The target is large ribosomal subunit protein uL29 from Chlamydiota.

Target sequence: MVKLSEIRDQSEDQLEFRLTEIDREYFDLVNELKISHKLEKPHFLKSLKKEKAQILTILTERKRQSKS

Starting binder sequence: SLRLRMVSIASLARILAADLAGDPGVSRRQRRELRRIRQRARRLIRNYRGASDEDIYRETRSILRAIARVAPDARRIAEILLRRARRAWRRIQQ

The two are predicted to dock like this:
């Protein structure tokens, strides 16, 4: 599992771009993996959702700090 | 940007390698190799600004090929990501 510290290494621009891509990547992968889902790693999709939540947390923290 | 899209595919590869390394069904050797692949992906994601678009594509492709070789159970996911990386690279070359 990817650690939160590894996500914190990324720049704000990089994280914002990744955030916009994750929803599209998730839906595209769900569609493609449903065809072969049984033998693949279903936890991969859950890990992607976890990364999205981690990115949102980091971006929210950075915005609150910049507003003060 | 197409450059950041390529890096986003490398981010997917990192998550995939990390998940596979945590799978109790993989051997000790497979786990060691997956951890190395995860670290390759982390370095690419961290340092992409110093690399050309072609270097980013070739490293992403190499990472995904390595995942498919080491972990047959993830081959289909790795092949999906390879097609996406190739498509993004073709757009850059246009």
């Amino acid at each position: 599992m990817v650690k939160l510290s590894e996500i914190r290494d990324q720049s704000e621009d990089q994280l914002e771009f990744r955030l916009t891509e994750i929803d599209r990547e998730y839906f595209d992968l769900v569609n493609e993996l449903k065809i072969s889902h049984k033998l693949e790693k279903p936890h991969f999709l859950k890990s992607l959702k976890k990364e999205k939540a981690q990115i949102l947390t980091i971006l929210t923290e950075r915005k609150r700090q910049s507003k003060s | 940007s197409l450059r950041l899209r390529m890096v986003s595919i490398a981010s997917l590869a990192r998550i995939l390698a990390a998940d596979l390394a945590g799978d109790p069904g993989v051997s000790r050797r497979q786990r060691r190799e997956l951890r190395r692949i995860r670290q390759r992906a982390r370095r690419l994601i961290r340092n992409y600004r110093g690399a050309s678009d072609e270097d980013i594509y070739r490293e992403t492709r190499s990472i995904l090929r390595a995942i498919a070789r080491v972990a047959p159970d993830a081959r289909r996911i790795a092949e999906i990501l390879l097609r996406r990386a190739r498509r993004a690279w073709r757009r850059i070359q246009q």

Every structure and outcome here comes from computer prediction, and none has been measured in an experiment.

## Binder positions 11 and 15

Does S11D/I15V raise predicted binding? It doesn't; it lowers it sharply. In the starting binder, our template, S11 rests against the target's R18 and I15 against its F44, S47 and E51. Aspartate adds charge and valine shortens a hydrophobic side chain, but without a reliable pose, neither can be singled out.

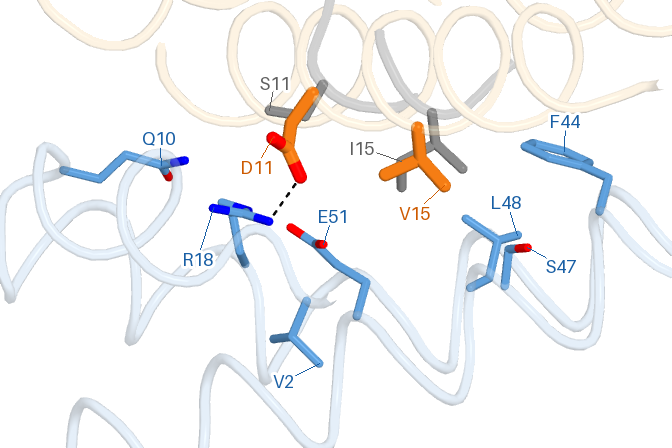
S11D and I15V near target R18, F44, S47 and E51, with old side chains gray, new ones orange and target residues blue. Each close-up shows one of several predicted models, with close polar atoms joined by dashes; the text counts only contacts that most of the models share.

## Positions 45 and 76

With I45Q/R76A, would the modelled binder hold on more firmly? No, about as firmly as before. Q45 keeps isoleucine's contacts with target Q10 and Q14, adding a hydrogen bond to the backbone of target E6. A76 gives up target S36 and E40 and touches K38. Gains and losses may cancel.

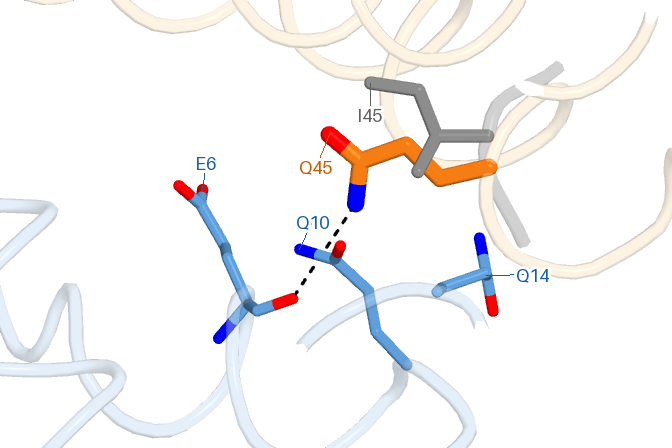
I45Q with target E6, Q10 and Q14.

## Positions 5 and 77

Is R5V/I77V a predicted gain, loss or wash? A loss. V5 still touches target F17 but cannot form arginine's salt bridge to E21. The shorter V77 keeps target F44 and loses L33. Either loss could matter.

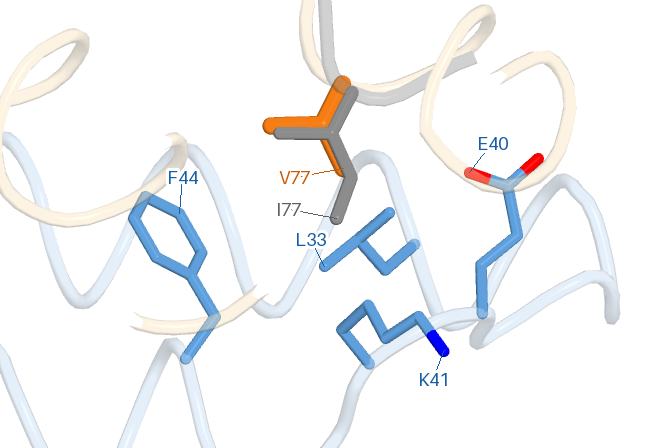
I77V with target L33, K41 and F44.

## Positions 4 and 14

Is L4I/R14K likely to make the binder stickier? No, it is predicted to be far less sticky, with no dependable pose. The template's L4 lies on target F17, while R14 touches target V2 and pairs with E6. Both replacements keep the chemical class, so shape or reach may matter.

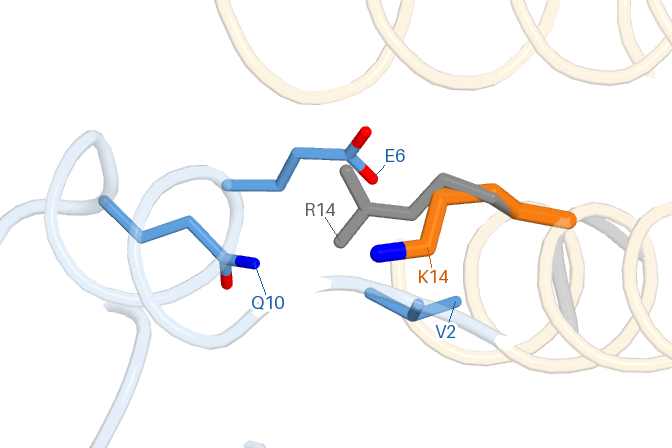
R14K, laid onto the template's pose, with target V2, E6 and Q10.

## Positions 46 and 76

Does R46Y/R76L strengthen the computed hold? No, it becomes much weaker, and the binder's placement is uncertain. In the template, R46 only grazes target D9, and R76 hydrogen-bonds to target S36. Removing two positive charges near acidic target residues might contribute.

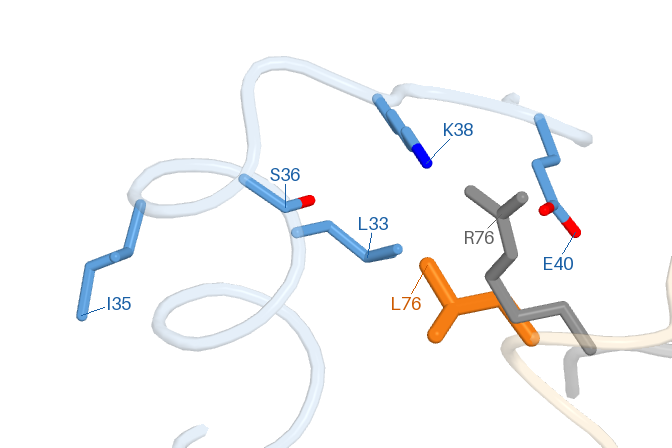
R76L with target L33, S36, K38 and E40.

## Positions 7 and 16

Does V7K/L16I improve predicted binding? It doesn't; binding drops steeply, leaving no trustworthy pose. The template's V7 hardly reaches target Q14, while L16 sits against target F44. Isoleucine branches closer to the backbone and might fit there poorly, but the new lysine could equally be responsible.

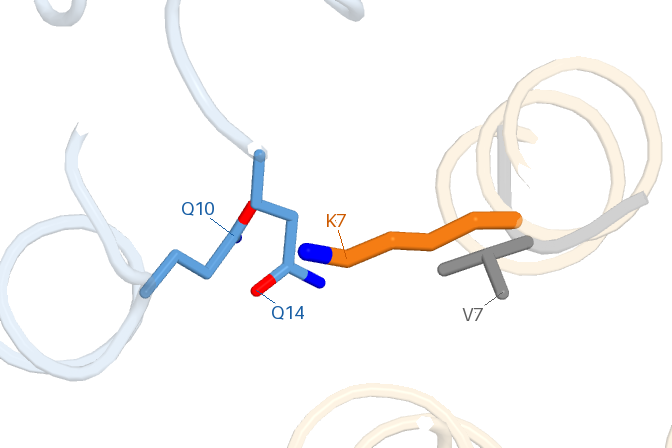
V7K, laid onto the template's pose, with target Q10 and Q14.

## Positions 4 and 42

Would L4F/R42H give a firmer modelled grip? No, a far looser one. F4 meets target F17 as leucine does. H42, shorter than arginine and mostly uncharged, still touches target E6 but loses the salt bridges to E6 and D9, a plausible cost. The binder's L12 and Y48 also lose contacts.

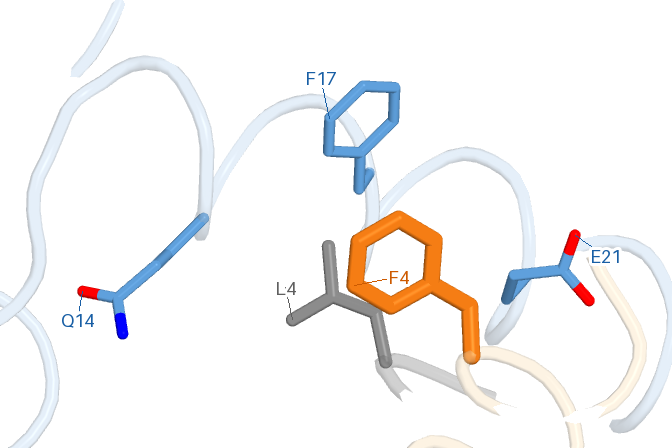
L4F with target Q14, F17 and E21.

## Positions 8 and 11

Gain, loss or wash for S8T/S11L? A large predicted loss, with no credible pose. The template's S8 hydrogen-bonds to target R18 and E25, and its S11 also touches R18. Both replacements add bulk, perhaps more than this polar patch accommodates.

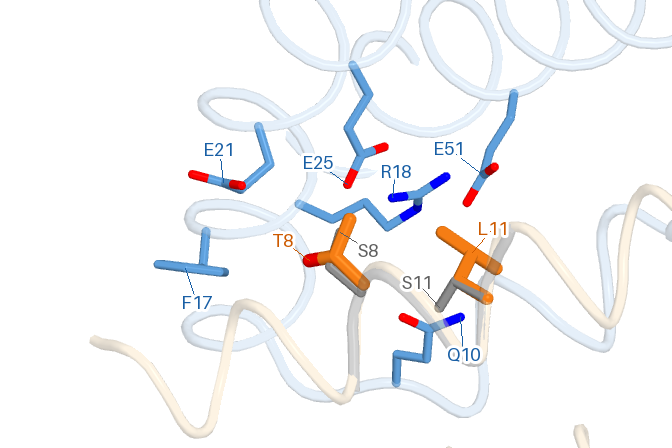
S8T and S11L, laid onto the template's pose, with target R18, E21 and E25.

## Positions 76 and 84

Should we expect R76K/R84A to be stickier? No, much less sticky, and the prediction settles on no reliable pose. Alanine removes R84's salt bridge to target E32 and its contact with L29. Since position 76, beside target S36, has already tolerated alanine in one pair, R84A is the likelier cause.

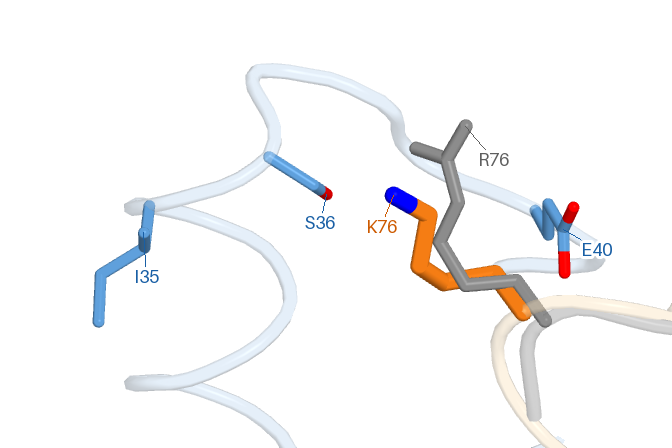
R76K with target I35, S36 and E40.

## Positions 15 and 20

Does I15L/L20A strengthen predicted binding? Yes, it does. L15 keeps target F44 and S47 and trades the charged E51 for V2 and L48, plausibly better company for a hydrophobic side chain. A20 largely withdraws from target K41, which now pairs with the binder's D19. Credit is shared, and both replacements enter the template.

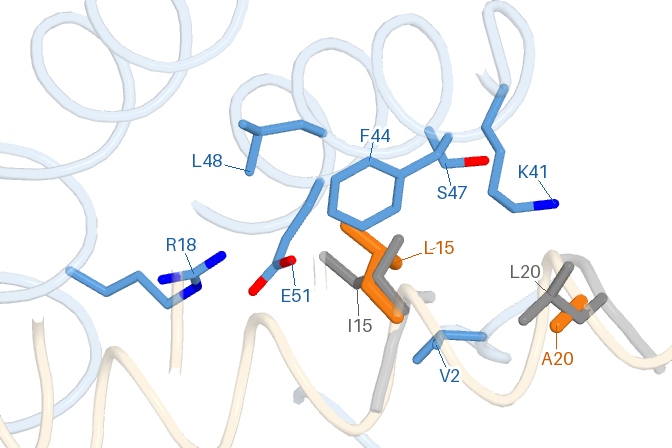
I15L and L20A with target V2, K41, F44, S47, L48 and E51.

## Positions 12 and 47

Does L12S/N47R raise computed binding? It does. L12 presses against target E25 and L48, whereas S12 hydrogen-bonds to R18 and E25, suggesting that a small hydroxyl suits these charged neighbors. Binder position 47 makes no lasting target contact before or after, though an indirect effect remains possible. Both join the template.

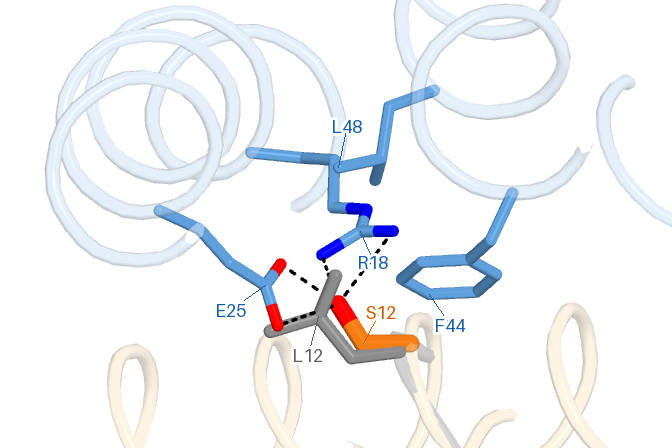
L12S with target R18, E25, F44 and L48.

## Positions 15 and 16

With L15F/L16F, would the modelled binder hold more tightly? No, far less tightly. F15 keeps target V2 but exchanges F44, S47 and L48 for E51, while F16 stays on target F44. The rings may be too bulky for the space the leucines fill.

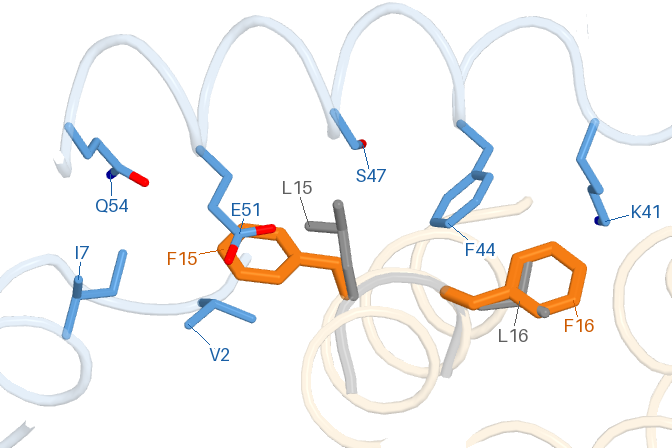
L15F and L16F with target V2, F44, S47 and E51.

## Positions 4 and 76

Is L4Q/R76L a gain, loss or wash in the prediction? A wash. Q4 keeps target F17 but loses Q14. L76 trades arginine's bonds to target E32 and S36 for hydrophobic contact with L33. Its tolerance here points toward R46Y in the earlier R46Y/R76L loss, although the template has since changed.

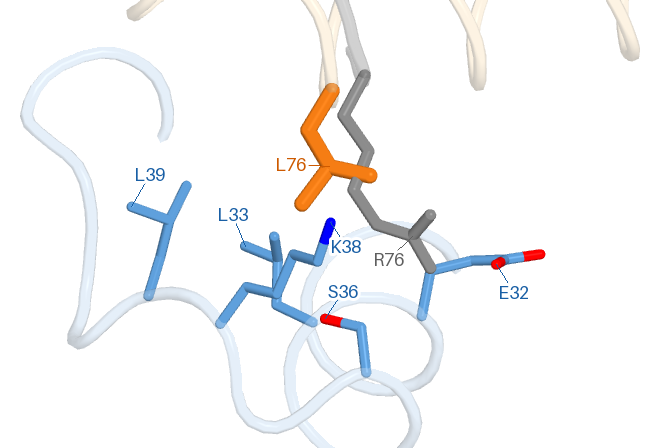
R76L with target E32, L33, S36 and K38.

## Positions 4 and 74

Is L4E/A74S predicted to be stickier? No, about the same. E4 keeps target F17 and loses Q14. S74 adds a hydrogen bond to target K41, which alanine merely brushes. An extra polar contact need not pay off, perhaps because water already satisfies an exposed lysine.

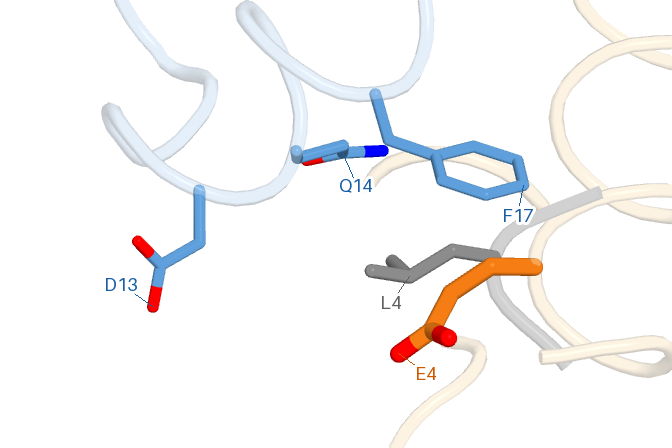
L4E with target D13, Q14 and F17.

## Positions 4 and 18

Does L4W/A18V strengthen the modelled hold? No, it weakens it. W4 extends leucine's contacts to target D13, and V18 touches target M1 as alanine does. However, the binder's R14 and I45 lose hydrogen bonds to target Q10 and Q14, so the added bulk may disturb the neighboring fit.

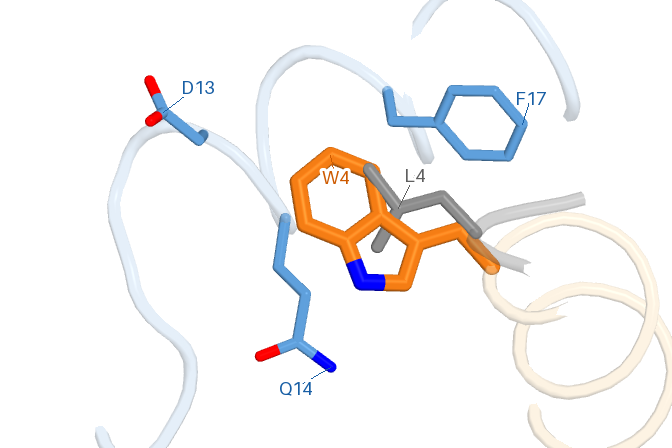
L4W with target D13, Q14 and F17.

## Positions 4 and 16

Does L4V/L16Y increase predicted binding? It doesn't; it cuts it heavily. V4 retains target F17 but not Q14. Y16 reaches beyond target F44 to L48 and hydrogen-bonds to E25. Meanwhile, the binder's L15 loses F44 and its R5 loses the E21 salt bridge, possibly outweighing the new contacts.

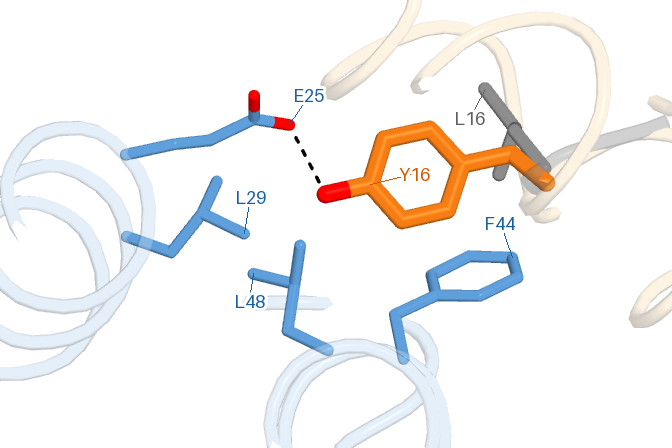
L16Y with target E25, F44 and L48.

## Positions 48 and 80

Would Y48W/I80V bind more firmly in the model? No, about as firmly. W48 only skims target Q14, where tyrosine makes closer contact, and the smaller V80 still reaches target L29 and E32. Both positions seem to allow some variation.

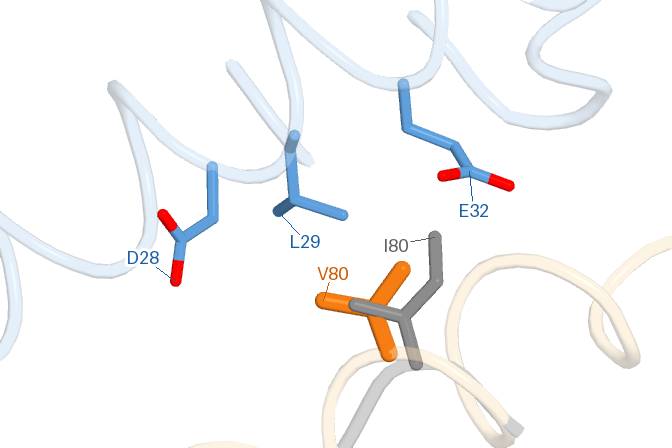
I80V with target D28, L29 and E32.

## Positions 8 and 18

Gain, loss or wash for S8E/A18V? A large computed loss. E8 replaces serine's side-chain hydrogen bond to target R18 with a salt bridge, and V18 touches target V2 as well as M1. These contacts don't explain the drop, though E8 does put a negative charge against target E21. The binder's L4, R5 and R14 also lose contacts.

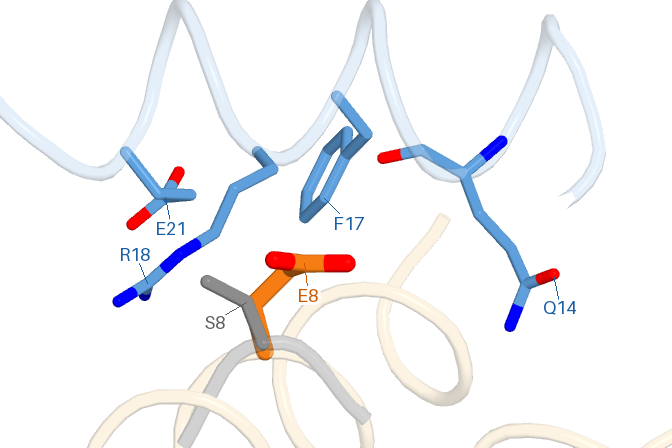
S8E with target F17, R18 and E21.

## What the predictions favor

The best design carries L12S/I15L/L20A/N47R and is predicted to bind far better than the start, with a confidently modelled interface.

Final binder sequence: SLRLRMVSIASSARLLAADAAGDPGVSRRQRRELRRIRQRARRLIRRYRGASDEDIYRETRSILRAIARVAPDARRIAEILLRRARRAWRRIQQ

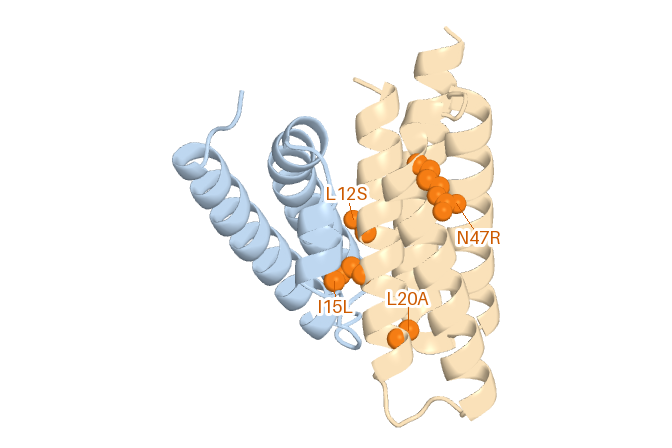
The final complex, with the target pale blue, the binder pale orange and side chains that differ from the start as orange spheres.

Because replacements come in pairs, preferences at single positions remain inferences. The binder's first helix carries the center of the interface. There the predictions favor leucines at 15 and 16 against the target's hydrophobic F44, with L15 also reaching V2 and L48. They favor small serines at 8, 11 and 12 around the target's charged R18 and E25, and alanine at 18 beside its M1.

Around this center, they favor keeping arginines that face target acids: R5 toward E21, R14 toward E6, R42 toward D9, and R84 toward E21 and E25. Binder position 76 is more forgiving, as are 45, 48, 74 and 80 in the pairs tried. Position 4, on target F17, accepts leucine, glutamine or glutamate, while pairs with other hydrophobic residues there all fare worse.

The predictions argue against aromatic rings at binder positions 15 and 16, larger side chains at 8, 11 and 18, and removing those salt-bridging arginines. An added contact is no guarantee of better predicted binding, especially when neighboring contacts give way.